# Shaping an antibody interface against a YlxR domain protein

How does an antibody grip a surface crowded with charge? The site on this YlxR domain-containing protein from [Eubacterium] infirmum is rich in arginine and lysine, with a few acidic residues and a small hydrophobic patch among them. A binder must cover that patch while offering partners to the polar groups it takes away from water.

Target: MSKEKPMRRCIACMESKAQDELFRLVDEGETISFDFTRRKAGRGAYVCKCKDCFDRACNKRAFERVFKRKISQANIEMLRGEFDAKIQV

Starting antibody Fv: VH: EVQLVESGGGLVQPGRSLRLSCTTSGFTFSDYEMSWFRQAPGKGLEWVGFITIIDFGGTAEYAAFVKGRFTISRDDSRSIAYLQMTSLKPEDTAVYYCSRLNYPYWILLYWGQGTLVTVSS VL: DILMTQTPLSLSVTPGQPASISCKSSQSLVKSNSITWLYWYLQKPGQSPQLLIYEASNRASGVPERFSGSGSGTDFTLKIRRVEAEDVGVYYCMQSLEDPDTFGQGTKVEIK

The two are predicted to dock like this:
């Protein structure tokens, strides 16, 4: 059997994509954080590696709906900074 | 091809309940979030609420003026979205529309024809 | 909630003449991400709403080029270069920056 990772849906555009086309986020209790190394436990939310998808997810509070809790403005700003830094490379 | 058809409207007395259906076809319903809007006679459009896909919890959000009285649900096996209305008031008299969110721009491209709800004694 | 204010609320236009509709929001519809969460809809008599413009200035598929949207921040404009008989109806601006989505009061466009 293949060792392929299953497809995941981008929370913004709703398209199923290979996981290497997506950034993963996880709920760590106090904060939502990116899981760039795919080593963090728990349920993930996935977003395309594109600014449009990330911005729409933030503006529509898609991460709050998936993780079923409020996400502070400080946490959103931290995620935006990390996203922008990762995309710039 | 994408079709949304609202049904279940009619005349009801204040305080009663009514369930609206949004029957869909021409797309994979389970992939899409659904919104409800309403338009009182001679008035503008108002957002009522929406429901996420099951993969994201199947949760709903509501406008303040209907919160606690209306419930949005979905049946993915039948490709139908529902608007359960309770404790209906004359102010709820409107044409009710369902609409499908279109990605990636989160736009309301597809709307049903609407179903009229009249709340009157 | 974000208040959307349209002016005028009614227009009577001679066929072939331009029309312009203003929409003002109670707060900026642009966040730091440069997306403008402003939309224009047309509701023709007896029909459900149809999308004309998304993100302030992008025409939806199949919308004639005589329709254009412009503006930023809190001030937005829909223009119809030459009004045709099929353009009659009520025009709404809508914001989708924050829940709930909110609409302007509508601008009824009629032919003289």
């Amino acid at each position: 059997m293949s060792k392929e990772k299953p497809m995941r849906r981008c929370i913004a555009c709703m398209e199923s994509k290979a996981q290497d086309e997506l950034f993963r986020l996880v709920d760590e209790g106090e904060t939502i954080s990116f899981d760039f190394t795919r080593r963090k436990a728990g349920r993930g939310a996935y977003v395309c590696k594109c600014k449009d998808c990330f911005d729409r997810a933030c503006n529509k509070r898609a991460f709050e709906r998936v993780f079923k809790r409020k996400i502070s403005q400080a946490n959103i700003e931290m995620l935006r900074g990390e996203f922008d830094a990762k995309i710039q490379v | 091809e994408v079709q949304l058809v609202e049904s279940g409207g009619g005349l009801v007395q204040p305080g009663r309940s009514l369930r609206l259906s949004c029957t869909t076809s021409g797309f994979t319903f389970s992939d899409y979030e659904m919104s409800w809007f309403r338009q009182a006679p001679g008035k503008g459009l108002e957002w009522v609420g929406f429901i996420t896909i099951i993969d994201f919890g199947g949760t709903a959000e509501y406008a303040a003026f209907v919160k606690g009285r209306f419930t949005i649900s979905r049946d993915d096996s039948r490709s139908i979205a529902y608007l359960q209305m309770t404790s209906l008031k004359p102010e709820d008299t409107a044409v009710y529309y369902c609409s499908r969110l279109n990605y990636p721009y989160w736009i309301l491209l597809y709307w049903g024809q609407g179903t009229l709800v009249t709340v009157s004694s | 909630d974000i208040l959307m204010t349209q002016t005028p609320l009614s227009l009577s236009v001679t066929p072939g003449q331009p029309a312009s509709i203003s929409c003002k929001s109670s707060q900026s519809l642009v966040k730091s991400n440069s997306i403008t969460w402003l939309y224009w809809y047309l509701q023709k008599p007896g029909q459900s709403p149809q999308l004309l413009i998304y993100e302030a200035s992008n025409r939806a598929s199949g919308v004639p080029e005589r329709f254009s949207g412009s503006g930023s921040g809190t001030d937005f404009t829909l223009k119809i270069r030459r009004v045709e008989a099929e353009d009659v109806g009520v025009y709404y601006c809508m914001q989708s920056l924050e829940d709930p989505d909110t609409f302007g009061q509508g601008t009824k466009v009629e032919i003289k």

All structures and binding effects here are model predictions, and experiments might show otherwise. Residues are numbered sequentially along each chain, not by an antibody scheme. Each design is compared with the parent sequence, meaning the best one so far.

## CDR-H2 and the hydrophobic patch

The first design makes heavy-chain Asp55Phe/Phe56Leu. Asp55 forms a salt bridge with target Arg9, while Phe56 rests on target Ile11, Met14 and Val66. The pair is predicted to be beneficial and becomes the parent sequence. Phe55 now lies across Arg9, Ile11 and Met14, and Leu56 keeps only Met14. Covering the patch from position 55 may be worth more than an exposed salt bridge, though neither change is tested alone.

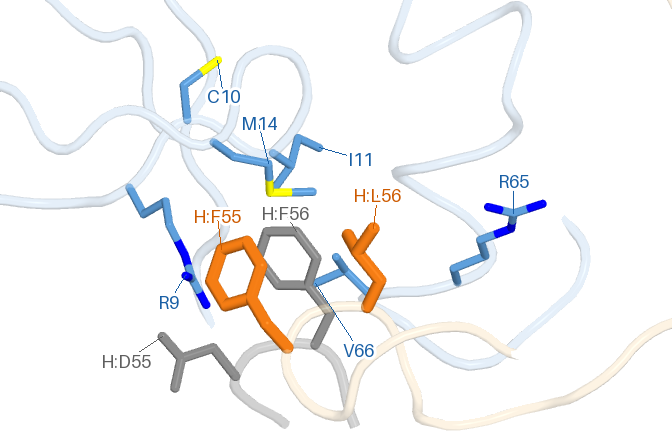
Heavy-chain Asp55Phe/Phe56Leu near target Arg9, Ile11, Met14 and Val66, with old side chains gray, new ones orange and target residues blue. Here and below, any dashes link polar atoms that lie close in one sampled model; the description keeps to bonds found in a majority of the models.

Next, heavy-chain Asp31Glu/Phe55Met is combined with light-chain Ser34Gln. Asp31 pairs with target Arg9, Phe55 covers the patch, and Ser34 hydrogen-bonds to target Asp52 and Asp55. The set is predicted to be strongly deleterious, and the antibody has no reliable placement. Lengthening two polar side chains and removing a ring could each spoil the fit.

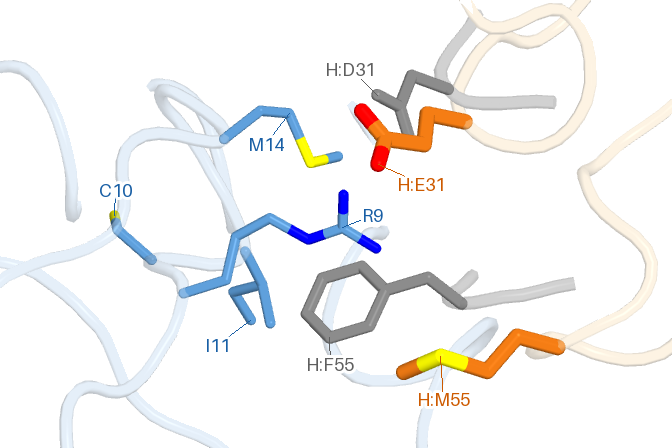
Heavy-chain Asp31Glu/Phe55Met, overlaid on the parent pose, near target Arg9, Ile11 and Met14.

In heavy-chain Phe50Tyr/Ile53Val/Tyr103Met, the outgoing Phe50 leans on target Arg65, Ile53 grazes Arg9 and Met14, and Tyr103 touches Met14. These changes, too, are predicted to be strongly deleterious. With no trustworthy model of the complex, contacts cannot tell us why.

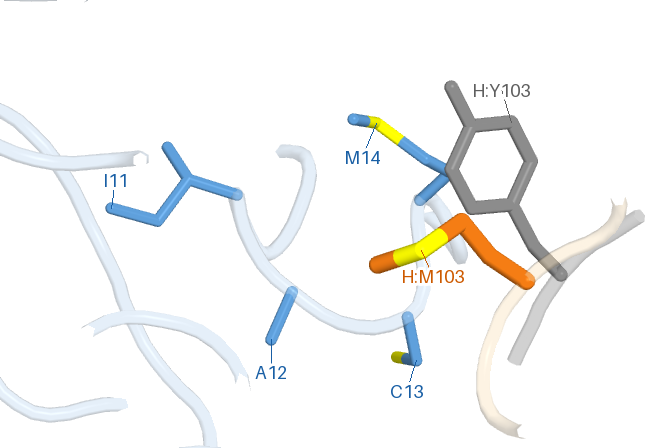
Heavy-chain Tyr103Met, overlaid on the parent pose, beside target Ile11, Ala12, Cys13 and Met14.

## CDR-L1 and the target helices

Light-chain Asn33Gly removes a side chain that has no persistent target contact in the parent sequence. The change is predicted to be beneficial and is kept. Gly33 only brushes target Asp55 and Arg80, but its neighbors rearrange. Light-chain Ser32 and Ser34 give up hydrogen bonds to Asp55, Ser32 finds target Asn59 and Arg80, and light-chain Ile35 settles against Asp55. Glycine's small size and backbone freedom probably let the loop sit better.

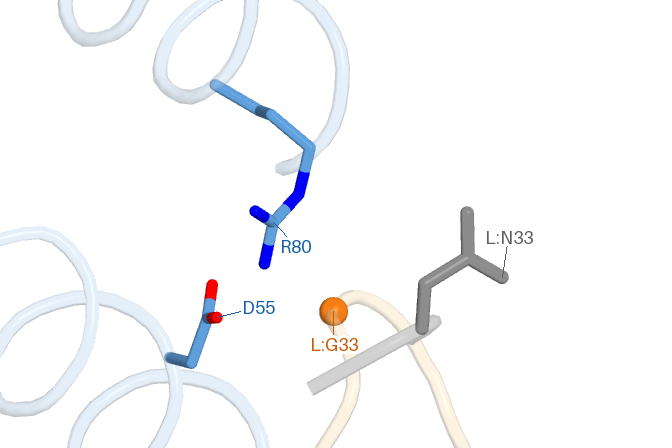
Light-chain Asn33Gly near target Asp55 and Arg80, with the old binder overlaid on the new pose.

## Where CDR-H2 and CDR-H3 meet the target

Heavy-chain Gly57Gln/Pro104Ile replaces a glycine that skims target Arg65 and a proline that sits on target Cys13. A strongly deleterious effect is predicted. Gln57 reaches target Val66 and Lys68, hydrogen-bonding to the Val66 backbone. However, Ile104 finds no lasting contact, and heavy-chain Tyr105 loses its hold on target Arg56. Proline may be shaping CDR-H3, so the new contacts could come at the cost of a well-placed loop.

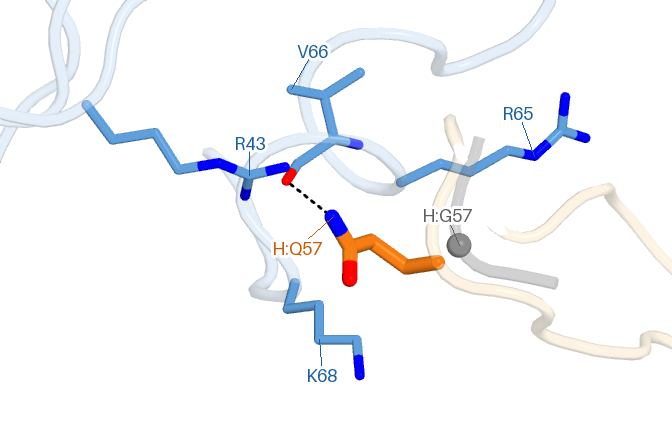
Heavy-chain Gly57Gln near target Arg65, Val66 and Lys68.

Heavy-chain Leu56Tyr/Tyr103Glu alters two residues that both touch target Met14. The combination is predicted to be strongly deleterious and yields no dependable binding mode. A carboxylate may be poorly suited to this nonpolar spot, or the larger ring may crowd Phe55.

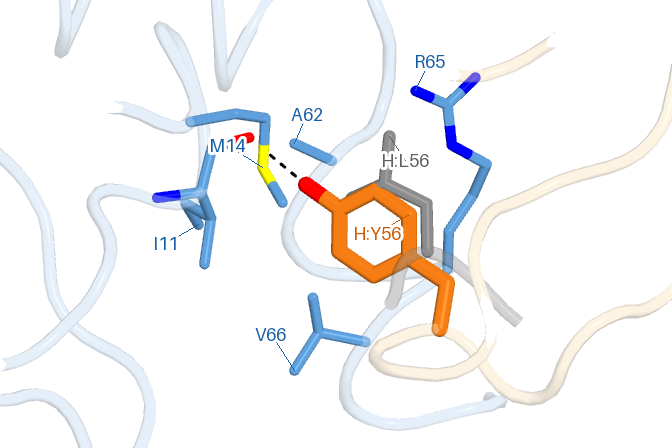
Heavy-chain Leu56Tyr near target Ile11, Met14, Arg65 and Val66.

Heavy-chain Tyr105 lies against target Arg56 and forms a backbone hydrogen bond with it. Changing it alone, Tyr105Arg, is predicted to be neutral, so the parent sequence stays. Arginine preserves both interactions despite bringing like charges together, and light-chain Asp99 regains a salt bridge to target Arg65. The ring seems dispensable, perhaps because a backbone bond does not need it.

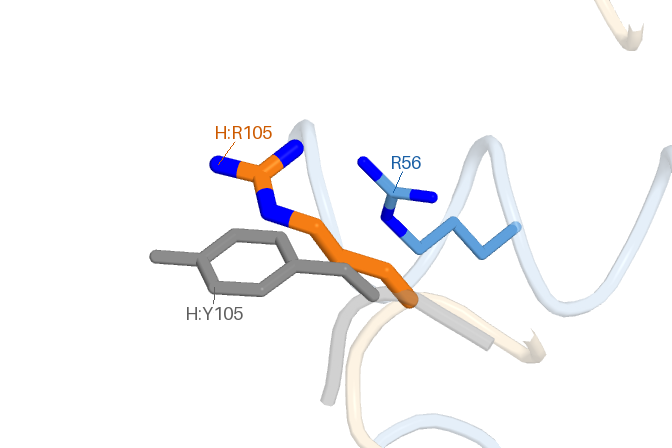
Heavy-chain Tyr105Arg beside target Arg56.

Heavy-chain Tyr103Arg makes the same exchange at a residue resting on target Met14. Here it is predicted to be beneficial and is carried forward. Arg103 extends along target Ala12, Cys13 and Met14 and hydrogen-bonds to the Ile11 backbone. Nearby, heavy-chain Ile53 and Leu56 gain packing while Phe55 loses some. Arginine likely suits this place because its aliphatic stem can pack while its tip reaches a backbone carbonyl.

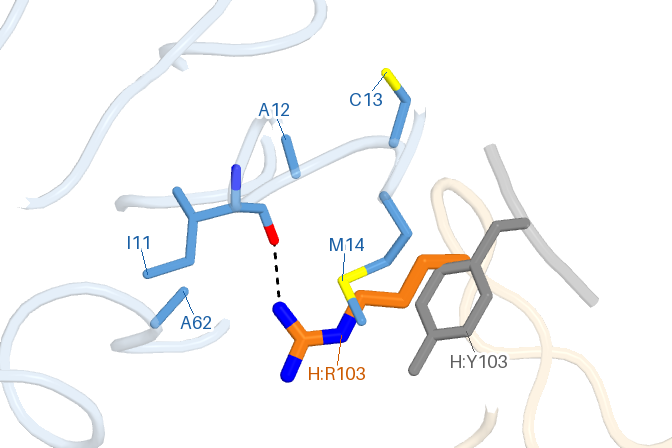
Heavy-chain Tyr103Arg beside target Ile11, Ala12, Cys13 and Met14.

The next design joins heavy-chain Arg103Phe to light-chain Gly33Asn. Arg103 holds the contacts just described, and Gly33 lightly touches target Asp55. The pair is predicted to be strongly deleterious, leaving the binding mode uncertain. Phenylalanine cannot donate a side-chain hydrogen bond, and Asn33 undoes an earlier gain, so both may contribute.

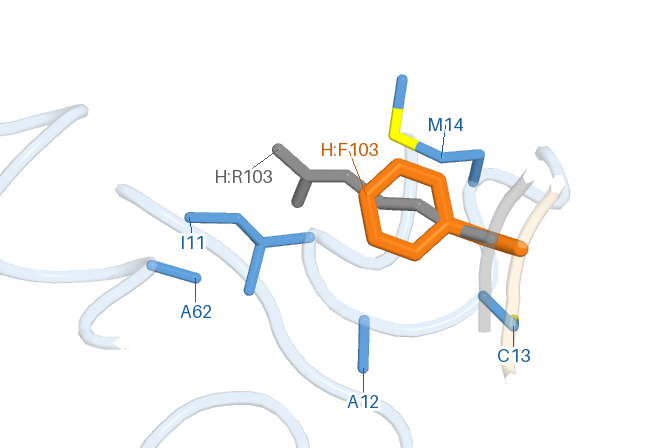
Heavy-chain Arg103Phe, overlaid on the parent pose, beside target Ile11, Ala12, Cys13 and Met14.

Heavy-chain Arg103Pro changes only the residue lying along target Ile11 to Met14. By itself it is predicted to be strongly deleterious, with no convincing complex. Proline lacks both the reach and the polar tip, and placing it next to Pro104 may also distort the loop.

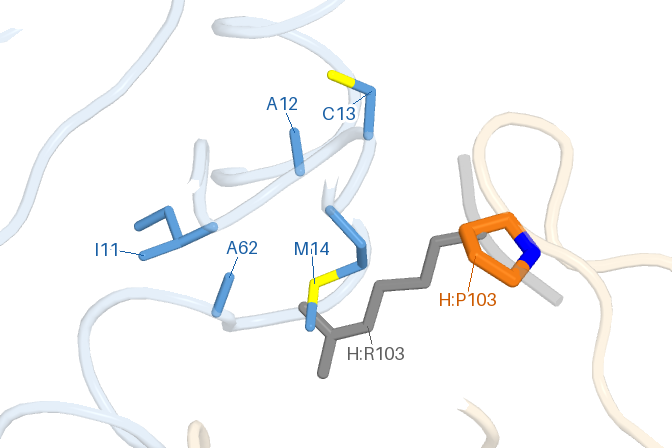
Heavy-chain Arg103Pro beside target Ile11, Ala12, Cys13 and Met14.

## The light chain and the stretch from target Asp55 to Arg61

Light-chain Ser32Gln/Ile35Val/Trp37Glu changes three contact residues. Ser32 hydrogen-bonds to target Asn59, Ile35 touches Asp55 and Arg56, and Trp37 lies over Arg56, Asn59 and Lys60, also hydrogen-bonding to Asn59. The prediction is strongly deleterious, and no placement is reliable. Glutamate might seem a natural partner for basic residues, but it cannot replace an indole's broad surface. That is a plausible cause, although the other changes may share the blame.

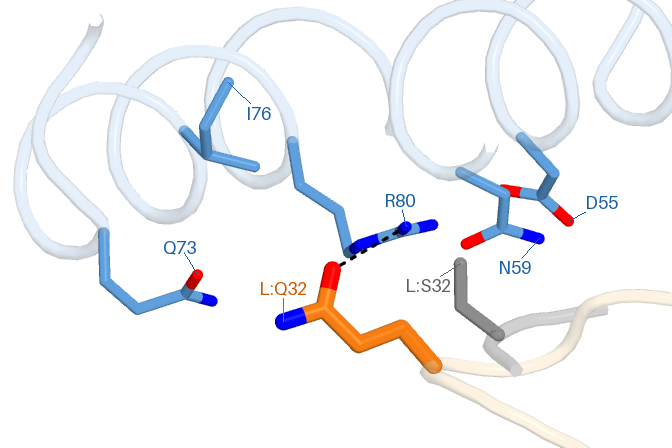
Light-chain Ser32Gln near target Asp55, Asn59 and Arg80.

Heavy-chain Glu33Asn/Tyr105Arg is then combined with light-chain Ser96Asn. Glu33 has no stable contact at this stage, Tyr105 touches target Arg56, and Ser96 hydrogen-bonds to target Lys60. Predicted to be beneficial, this design becomes the parent sequence.

The antibody shifts on the target. Asn33 meets Met14, Asn96 makes a backbone hydrogen bond with Arg56, and Arg105 has no steady partner. Heavy-chain Phe55 and Leu56 both reach target Ile11, while Arg103 loses its bond there. Since Tyr105Arg was neutral in an earlier background, the asparagines may drive the gain, but neither is isolated.

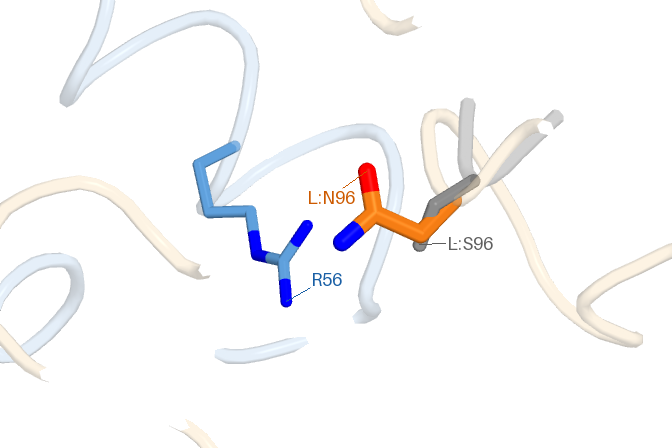
Light-chain Ser96Asn beside target Arg56, with the old binder overlaid on the new pose.

Another design pairs heavy-chain Asn33Glu with light-chain Lys31Arg/Asn96Ser. It removes the asparagines at target Met14 and Arg56, along with a lysine that lies against target Asp55. This is predicted to be deleterious. The pose moves again: Ser96 returns to Lys60, Glu33 is left without a partner, and heavy-chain Phe55 and Leu56 leave Ile11. Arg31 bonds to the target Asn59 backbone but approaches the like charge of Arg61. The result is consistent with the asparagines helping, though repulsion at Arg31 could also account for it.

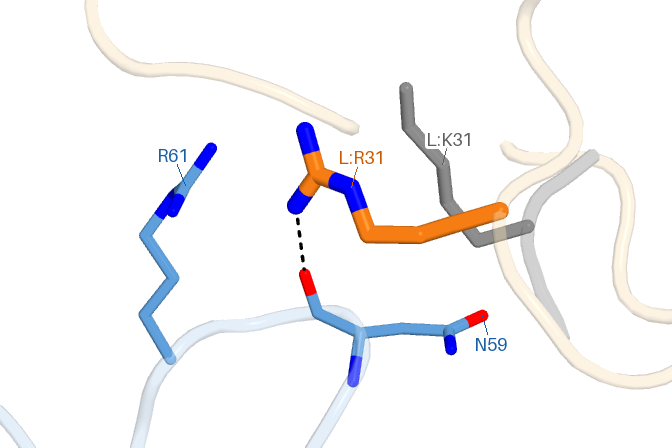
Light-chain Lys31Arg near target Asn59 and Arg61, with the old binder overlaid on the new pose.

## The base of CDR-H3 and the light-chain rim

Heavy-chain Leu108Pro/Leu109Asp comes together with light-chain Lys31Ser. Neither leucine makes lasting contact with the target, while Lys31 rests against target Asp55. The set is predicted to be beneficial and is retained. Ser31 hydrogen-bonds to Asp55. Pro108 and Asp109 stay out of contact, yet heavy-chain Arg105 gains a backbone bond with target Arg56, and Trp106 shifts its packing from target Ala12 and Cys13 to Met14 and Lys60. The gain could come from the serine, from a reshaped CDR-H3, or from both.

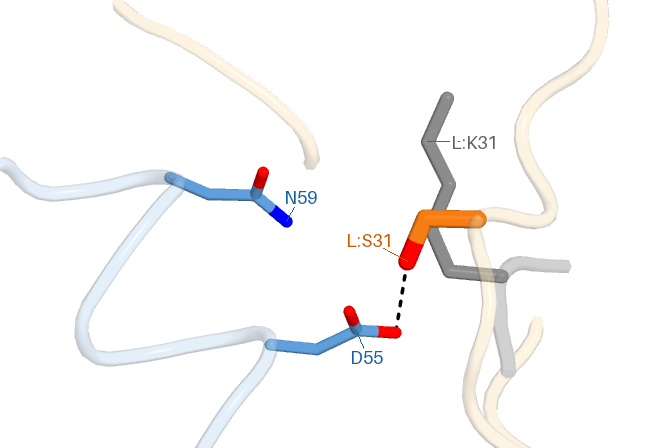
Light-chain Lys31Ser near target Asp55 and Asn59.

Light-chain Asp99Asn takes the charge off a residue that forms a salt bridge with target Lys60. The effect is predicted to be neutral, and Asp99 stays. Asn99 still hydrogen-bonds to Lys60, which suggests that a polar partner is enough here, perhaps because light-chain Asp101 also serves that lysine.

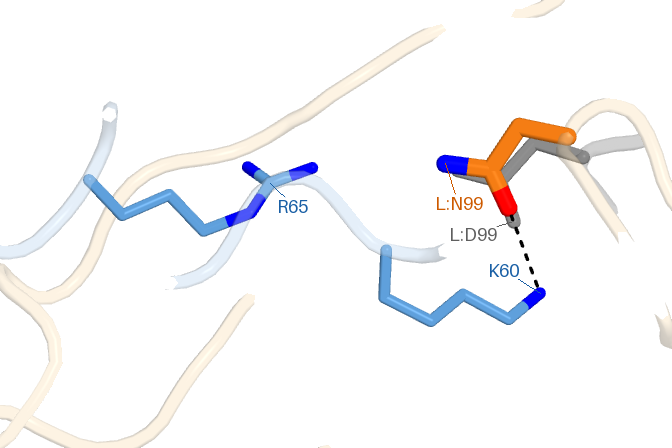
Light-chain Asp99Asn near target Lys60 and Arg65.

## What this target wants

The best design carries heavy-chain Glu33Asn/Asp55Phe/Phe56Leu/Tyr103Arg/Tyr105Arg/Leu108Pro/Leu109Asp and light-chain Lys31Ser/Asn33Gly/Ser96Asn. It is predicted to bind far better than the starting antibody, and its interface is modelled with confidence.

Best design: VH: EVQLVESGGGLVQPGRSLRLSCTTSGFTFSDYNMSWFRQAPGKGLEWVGFITIIFLGGTAEYAAFVKGRFTISRDDSRSIAYLQMTSLKPEDTAVYYCSRLNRPRWIPDYWGQGTLVTVSS VL: DILMTQTPLSLSVTPGQPASISCKSSQSLVSSGSITWLYWYLQKPGQSPQLLIYEASNRASGVPERFSGSGSGTDFTLKIRRVEAEDVGVYYCMQNLEDPDTFGQGTKVEIK

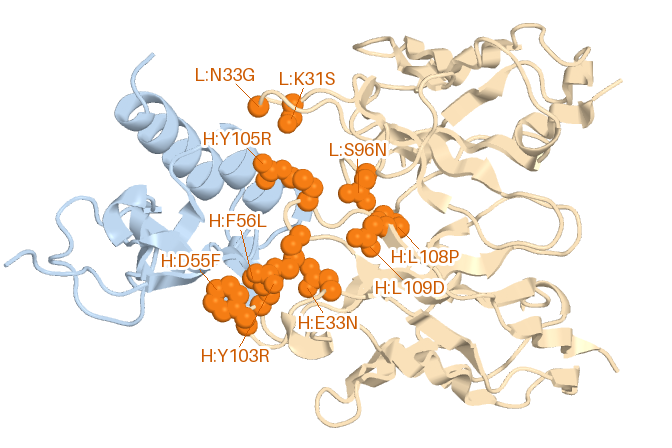
The whole complex, with the target pale blue, the binder pale orange and side chains that differ from the start as orange spheres.

The predictions favor hydrophobic cover for target Ile11 and Met14, supplied by heavy-chain Ile53, Phe55 and Leu56. Beside these they favor a long hydrogen-bond donor at heavy-chain 103, where arginine ends up bonding to the Met14 backbone and pairing with target Glu15. Heavy-chain Pro104 sits on target Cys13, and heavy-chain Trp106 and light-chain Trp37 lay broad rings against Arg56.

Along target Asp52 and Asp55, the models prefer small CDR-L1 residues: serines at light-chain 31, 32 and 34 and glycine at 33, bonding through hydroxyls and backbone. Light-chain Asn96 provides a neutral partner for target Arg56. Acidic residues meet the other basic groups, with heavy-chain Asp31 at Arg9, heavy-chain Glu61 at Arg61 and Arg65, and light-chain Asp99 and Asp101 at Lys60. The charge at light-chain 99 appears optional.

The clearest thing to avoid is proline at heavy-chain 103. With less certainty, because these changes come in groups, the predictions also disfavor longer side chains at the CDR-L1 serines, replacing heavy-chain Pro104, and swapping a packing aromatic for glutamate simply because the target is basic.